# Study Guide: A Minibinder Against HmoA

A proline is the landmark of this site. It belongs to HmoA, a bacterial enzyme that breaks down heme. Just after it come a leucine, then an aspartate, then several positively charged residues, so greasy and charged surfaces lie close together.

Target, HmoA: MIVTVFRSRLKDEGRADYFDLAPQMGALAQTMPGYRSHKVFTAEDGERVVIVEFDDEASQHDWSVNPLHVDAKKQGRANFYAEYSVQVCEVRRESRFKAGGS

Starting binder, a 78-residue minibinder: QDYKKKAAKAMKKKDFDEIYKYLIYIAKNSKNKGEKAFARGFLILLRKAKKSGSKKALERFTEYFEAYLKGEDYDDGF

Here is the predicted structure of the unmutated complex.
């Protein structure tokens, strides 16, 4: 399983356009073969973290180079992000807990 | 295989109707799910460019599609 950790901070300008585009990219990701999940987190200081999970490297690669996603990423670099970083990670070990009952 | 060569020839002529037919064929008939998803993405970009009449949108499509035809990609991990 491949996990992408995308950390970013937005510019002040263009936020409305960003918040219009970002959910469309989340919806697109869900249509990709090998998609497992994604979730967006916003820290109290405004940093945004997106966790995206795919089955394997090939599926994650196909997402990264999808032409709709590439176009959106270019808009982001030009207009929305003050900074960002990307880590593409292979999951070596996983453990899950879910509290029982209702 | 022959369709990718036909698409490259069509792209040199800027024959977007022929490129559209190629993308439709791949989206419907490819056995590779990733390739089908690529074709659907390009179809959406091309349809938007044609609907808007935007010269810049068509230039972006052309840039991405030419890179695809060359086997080049924009993999930044994101």
């Amino acid at each position: 399983m491949i996990v992408t950790v995308f950390r970013s901070r937005l510019k002040d300008e263009g936020r409305a356009d960003y918040f219009d585009l970002a959910p469309q990219m989340g919806a697109l990701a869900q249509t990709m073969p090998g998609y497992r999940s994604h979730k967006v987190f916003t820290a109290e200081d405004g940093e945004r973290v997106v966790i995206v999970e795919f089955d394997d490297e090939a599926s994650q690669h196909d997402w990264s180079v999808n032409p709709l996603h590439v176009d959106a990423k270019k808009q982001g670099r030009a207009n929305f992000y003050a900074e960002y970083s990307v880590q593409v990670c292979e999951v070596r070990r996983e453990s899950r807990f879910k509290a029982g009952g209702s | 295989q022959d369709y990718k060569k036909k698409a490259a020839k069509a792209m040199k002529k800027k024959d977007f109707d022929e490129i559209y037919k190629y993308l439709i064929y791949i989206a419907k008939n490819s056995k590779n799910k990733g390739e089908k998803a690529f074709a659907r993405g390009f179809l959406i970009l091309l349809r938007k460019a044609k609907k808007s009449g935007s010269k810049k949108a068509l230039e972006r499509f052309t840039e991405y599609f030419e890179a695809y035809l060359k086997g080049e990609d924009y993999d930044d991990g994101f």

The proline is the target's P67, followed by L68, D71, K73, K74 and R77. In the starting model, the binder's helix 3 lays F42 and L45 against P67, its helix 4 brings Y64 to D71 and E63 to K74, and its C-terminal loop places F78 among F6, K73, Y81 and V86.

Nobody has measured binding here: the structures and the outcomes alike are computed. Each variant is compared with the baseline, the best design so far.

## 1. K33->A with F38->A

Q: Both edits are on the binder's helix 3. Would one anticipate the K33->A, F38->A variant to bind the target less well than the baseline?

A: No; better binding is predicted, and both edits are carried forward. K33 touches P33 of the target, and A33 still does. F38 lies on V65, N66 and P67, while A38 only grazes P67. Elsewhere, F78 gains M25 and the backbone of Y74 gains a hydrogen bond to S64. Since the edited positions mostly lose contact, the contacts don't really explain the gain, and the two edits can't be separated.

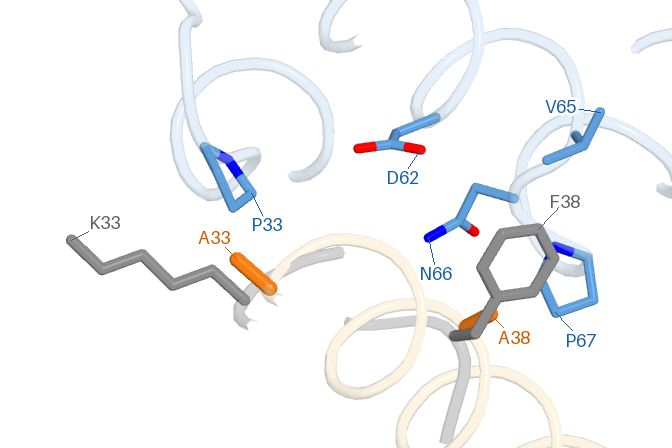
K33->A and F38->A near P33, V65, N66 and P67 of the target (blue), with old side chains in gray and new ones in orange. These views use one predicted model apiece and draw its polar contacts as dashes; only those that persist from model to model count as bonds in the text.

## 2. A37->S

Q: A37 sits on helix 3, against the target's M32. Would you expect A37->S to destabilise the binder–target complex?

A: No, predicted stability stays about the same, and the baseline is unchanged. S37 keeps the contact with M32 and adds a hydrogen bond to N66, but the backbone hydrogen bond from Y74 to S64 disappears. One polar contact gained and another lost may roughly cancel.

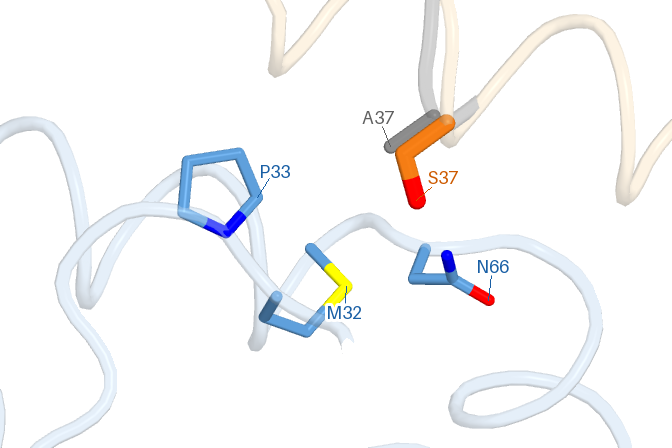
A37->S, with target residues M32, P33 and N66.

## 3. G41->M

Q: G41 is on helix 3, just brushing P67 and L68. Assuming the G41->M variant were built, would it beat the baseline at binding the target?

A: Probably not; it is predicted to fall far short, and the baseline stands. The model no longer settles on a trustworthy placement for the binder, so there are no new contacts to read. A likely reason is size: glycine has no side chain, and methionine puts a long one where the helix already runs close to the target.

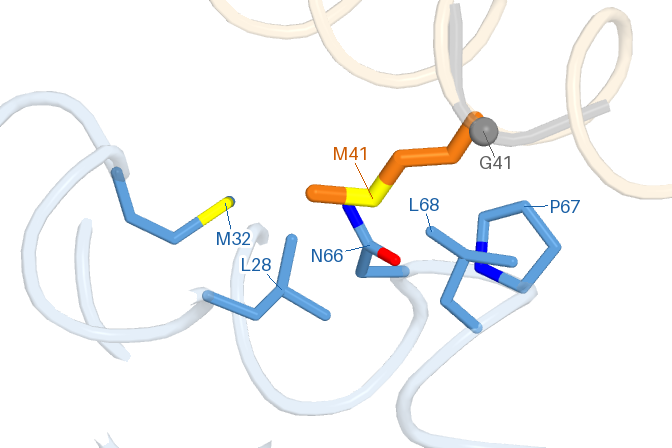
G41->M laid onto the earlier design's pose, with target residues M32, N66, P67 and L68.

## 4. A33->V with L45->Q

Q: Both positions are on helix 3, A33 against P33 and L45 against P67 and L68. Is binding lost with A33->V plus L45->Q?

A: Yes, a large decline is predicted, and neither edit is kept. The interface is no longer modelled with confidence. Q45 is the easier suspect, since it offers a polar side chain to greasy P67 and L68, but that is an inference: the two edits arrive together and either could be responsible.

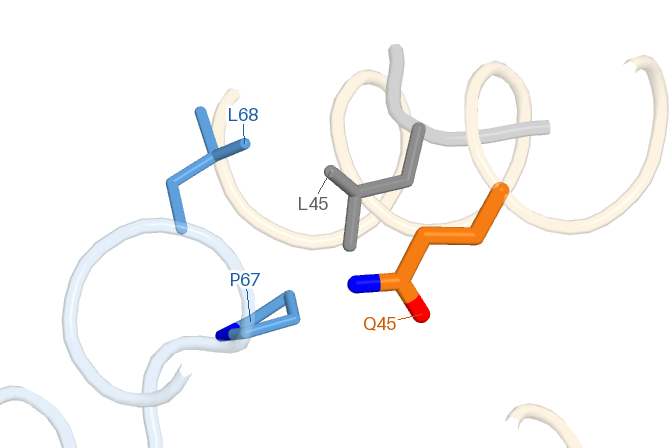
L45->Q, with target residues P67 and L68.

## 5. G34->Y, F42->L and Y64->N

Q: We are trying to decide which designs to keep, so may I ask whether the G34->Y, F42->L, Y64->N variant should bind the target worse than the baseline?

A: Yes, much worse by prediction, so the baseline is retained. In it, G34 on helix 3 grazes D62, F42 on the same helix covers P67, and Y64 on helix 4 touches V70, D71 and K74 while hydrogen bonding to D71. The variant yields no dependable complex. It gives up two aromatic rings at once, which may matter, but the share owed to each edit is unknown.

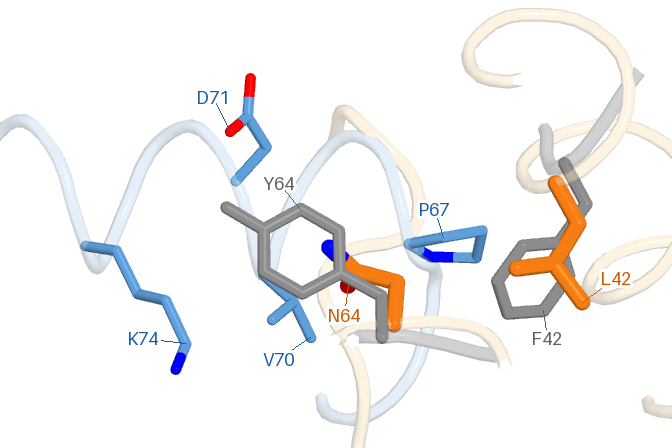
F42->L and Y64->N laid onto the earlier design's pose, with target residues P67, V70, D71 and K74.

## 6. A7->L, A38->R and D76->E

Q: A7 is on helix 1, away from the target; A38 is on helix 3; D76 is in the C-terminal loop. Would this variant be a stronger or a weaker candidate for binding the target?

A: Neither; it is predicted to be about equivalent, and the baseline stays put. L7 still has no steady target contact. R38 reaches V65 and P67, where A38 only skims P67. E76 keeps D76's hydrogen bonds to Q60 and S64 and its contact with V88, adding V86. D76 and E76 carry the same charge, which fits the small change there. The extra contact at R38 brings no visible overall benefit.

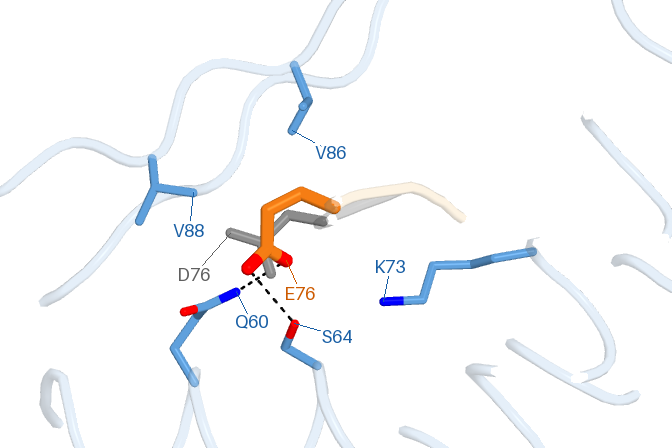
D76->E, with target residues Q60, S64, K73, V86 and V88.

## 7. G41->S

Q: Position 41 again, on helix 3 beside P67 and L68. Would one anticipate the G41->S variant to bind the target less well than the baseline?

A: No; better binding is predicted, and S41 joins the baseline. G41 barely meets P67 and L68, whereas S41 rests on both and hydrogen bonds to N66. The whole pose shifts: Y64 gains P67, while L45 loses it. A plausible reading is that serine is small enough to fit and polar enough to use N66.

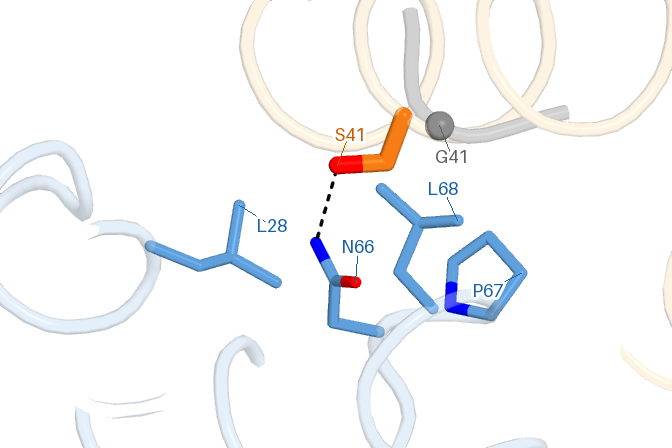
G41->S, with target residues N66, P67 and L68.

## 8. G34->K, S41->N and Y74->L

Q: G34 and S41 are on helix 3; Y74 is in the C-terminal loop, against V70 and K74. Would you expect G34->K, S41->N and Y74->L to destabilise the binder–target complex?

A: Yes, strongly, according to the prediction, and the baseline is kept. The model cannot place this binder reliably. N41 is bulkier than S41, which hydrogen bonds to N66 in the baseline, so crowding is one possible cause. With three edits together, it remains only a possibility.

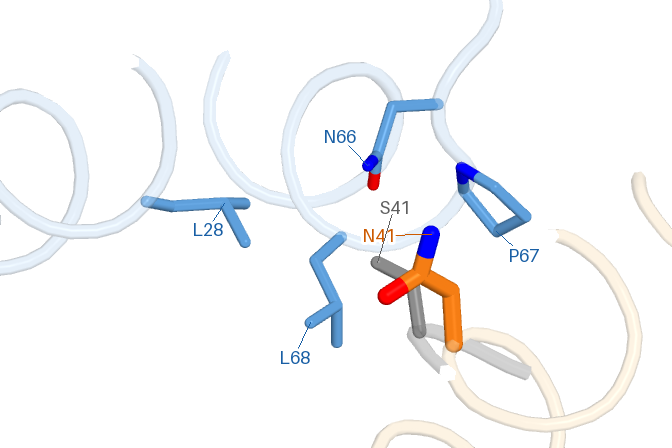
S41->N, with target residues N66, P67 and L68.

## 9. F42->I

Q: F42 is on helix 3 and lies against P67. Assuming the F42->I variant were built, would it beat the baseline at binding the target?

A: Probably not; a large shortfall is predicted, and F42 stays. This edit is alone, so the loss belongs to it. Isoleucine is greasy too, yet the confident interface vanishes. The inference is that P67 wants the broad, flat ring of phenylalanine, not just any hydrophobic side chain.

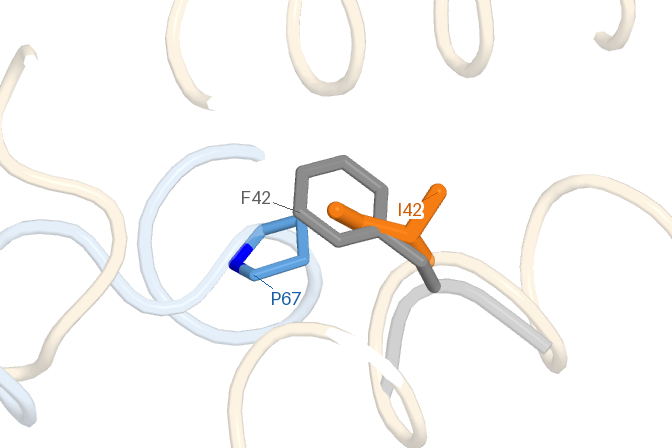
F42->I laid onto the earlier design's pose, with target residue P67.

## 10. N32->S, S41->D and F42->W

Q: N32 is in a loop with no steady target contact; S41 and F42 are on helix 3, facing N66, P67 and L68. Is binding lost with these three edits?

A: Yes, a steep decline is predicted, and the baseline is unchanged. No interface can be read with confidence. D41 places a negative charge beside greasy P67 and L68, and W42 is larger than F42. Either may contribute, and the variant can't say whether tryptophan alone would be tolerated.

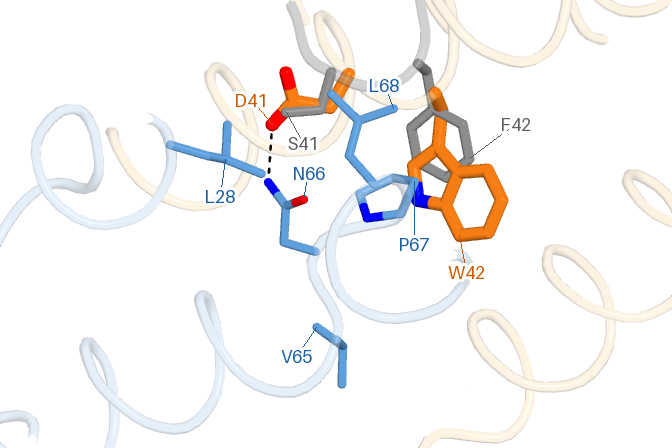
S41->D and F42->W, with target residues V65, N66, P67 and L68.

## 11. A33->V, F42->L and F78->Q

Q: We are still deciding which designs to keep, so may I ask whether the A33->V, F42->L, F78->Q variant should bind the target worse than the baseline?

A: Yes, far worse by prediction, and it is set aside. In the baseline, A33 touches P33, F42 covers P67, and F78, in the C-terminal loop, nestles against F6, K73 and V86. The variant's placement is too uncertain to interpret. Losing two aromatic side chains from greasy surroundings is a reasonable suspicion, though no single edit can be blamed.

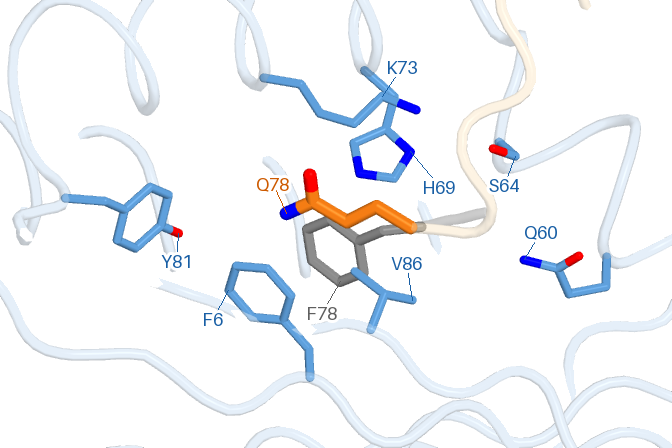
F78->Q, with target residues F6, K73, Y81 and V86.

## 12. S41->N with Y74->F

Q: S41 is on helix 3, and Y74 is in the C-terminal loop. Would the S41->N, Y74->F variant be a stronger or a weaker candidate for binding the target?

A: Weaker, and by a wide margin, in the prediction; the baseline holds. S41 contacts N66, P67 and L68, and Y74 contacts V70 and K74, but the variant gives no firm pose to set beside these. F74 differs from Y74 only by a hydroxyl, so the added bulk of N41 may be the greater problem. The pairing leaves that untested.

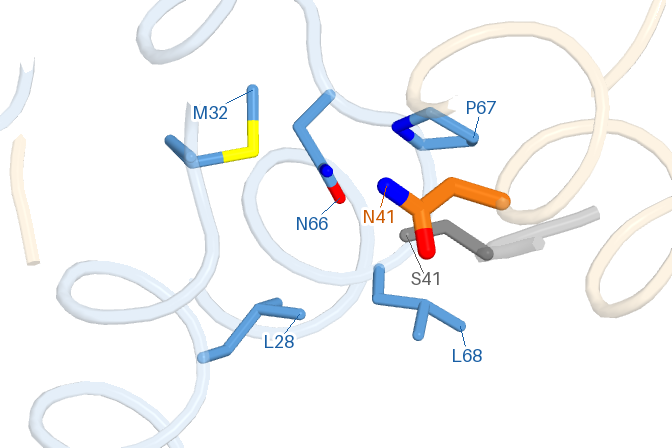
S41->N, with target residues M32, N66, P67 and L68.

## 13. F65->L with Y74->D

Q: F65 is on helix 4 with no steady target contact; Y74 is in the loop, against V70 and K74. Would one anticipate this variant to bind the target less well than the baseline?

A: No; better binding is predicted, and both edits are carried forward. L65 still makes no steady target contact. D74 gives up V70 and K74 but touches K73, forms a salt bridge with R77, and hydrogen bonds to S64 through its backbone. A negative side chain among positive ones is a likely advantage, although F65->L may also play a part.

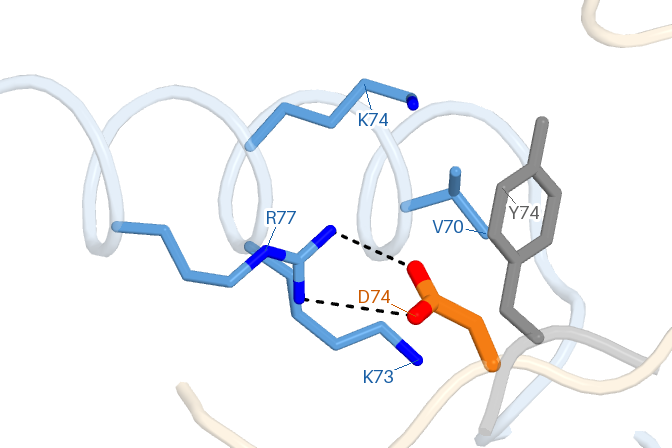
Y74->D, with target residues V70, K73, K74 and R77.

## 14. S41->G, R60->N and T62->D

Q: S41 is on helix 3; R60 and T62 are on helix 4, where T62 has no steady target contact. Would you expect these edits to destabilise the binder–target complex?

A: No, the complex is predicted to be more stable, and all three edits enter the baseline. G41 loses the hydrogen bond to N66 and merely brushes P67 and L68. R60 barely meets D71 and K74, while N60 hydrogen bonds to K74. Replacing a positive side chain near a lysine with a neutral one may help. D62 still makes no steady contact, L45 regains P67 and D71, and D74 loses its salt bridge with R77. The credit can't be divided.

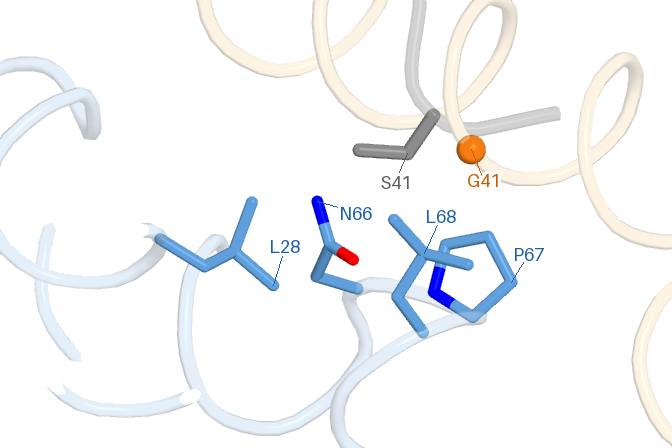
S41->G, with target residues N66, P67 and L68.

## 15. G41->K with E72->S

Q: G41 is on helix 3 near P67 and L68; E72, in the C-terminal loop, grazes H61 and V65. Assuming this variant were built, would it beat the baseline at binding the target?

A: Probably not; it is predicted to fall far behind, and the baseline remains. The modelled complex loses its definition. K41 is long and charged where the baseline has no side chain at all, so poor fit is a fair inference, with E72->S as a second, unseparated change.

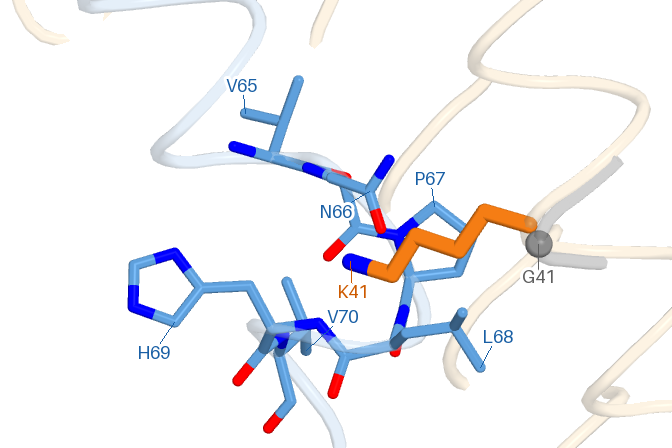
G41->K laid onto the earlier design's pose, with target residues N66, P67 and L68.

## 16. L45->A

Q: L45 is on helix 3, touching P67, L68 and D71. Is binding lost with L45->A?

A: Yes, a severe decline is predicted, and L45 stays. Only this residue changes, so the effect is its own. Alanine is still nonpolar but much smaller, and it probably leaves P67 and L68 poorly covered. No reliable pose remains to show what A45 would touch.

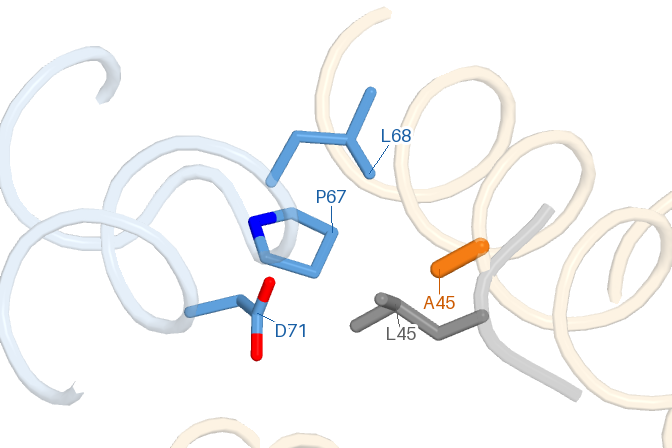
L45->A, with target residues P67, L68 and D71.

## The best design

The best design is the baseline set by S41->G, R60->N and T62->D. Compared with the start, it carries K33->A, F38->A, R60->N, T62->D, F65->L and Y74->D, with glycine back at 41. It is predicted to be far better than the starting binder.

Final binder: QDYKKKAAKAMKKKDFDEIYKYLIYIAKNSKNAGEKAAARGFLILLRKAKKSGSKKALENFDEYLEAYLKGEDDDDGF

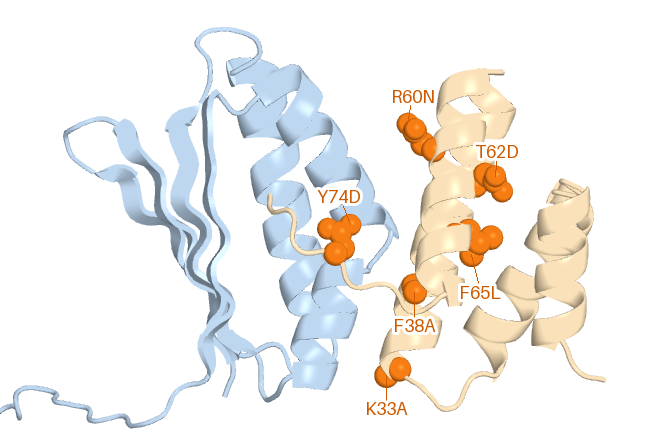
The whole final complex, with the target in pale blue, the binder in pale orange, and side chains that differ from the start as orange spheres.

## What this target wants from a binder

The predictions favor a greasy centre on helix 3. F42 should stay phenylalanine against P67: isoleucine fails alone, and leucine and tryptophan fail in company. L45 should stay a full-sized hydrophobic residue over P67 and L68, since alanine fails alone and glutamine fails alongside another edit.

Position 41 favors something tiny. Methionine fails alone, and asparagine, aspartate and lysine fail in combinations. Serine beats glycine in one direct comparison, yet glycine returns within a better combination, so the choice between them is open. At 37, alanine and serine look interchangeable. Large side chains at 33 and 38 appear unnecessary.

Around K73, K74 and R77, the predictions favor negative or neutral polar side chains. In the final model, E63 pairs with K74, D74 with K73 and D76 with R77, while N60 hydrogen bonds to K74. The gains at 60 and 74 came with other edits, so this advice is tentative.

Y64 contacts V70, D71 and K74, and F78 ends in a largely greasy pocket that includes Y18, L21, M25 and F80. Keeping both aromatic is sensible, though their replacements were only tried in groups. Above all, avoid bulk at 41 and any shrinking of the greasy contacts at 42 and 45.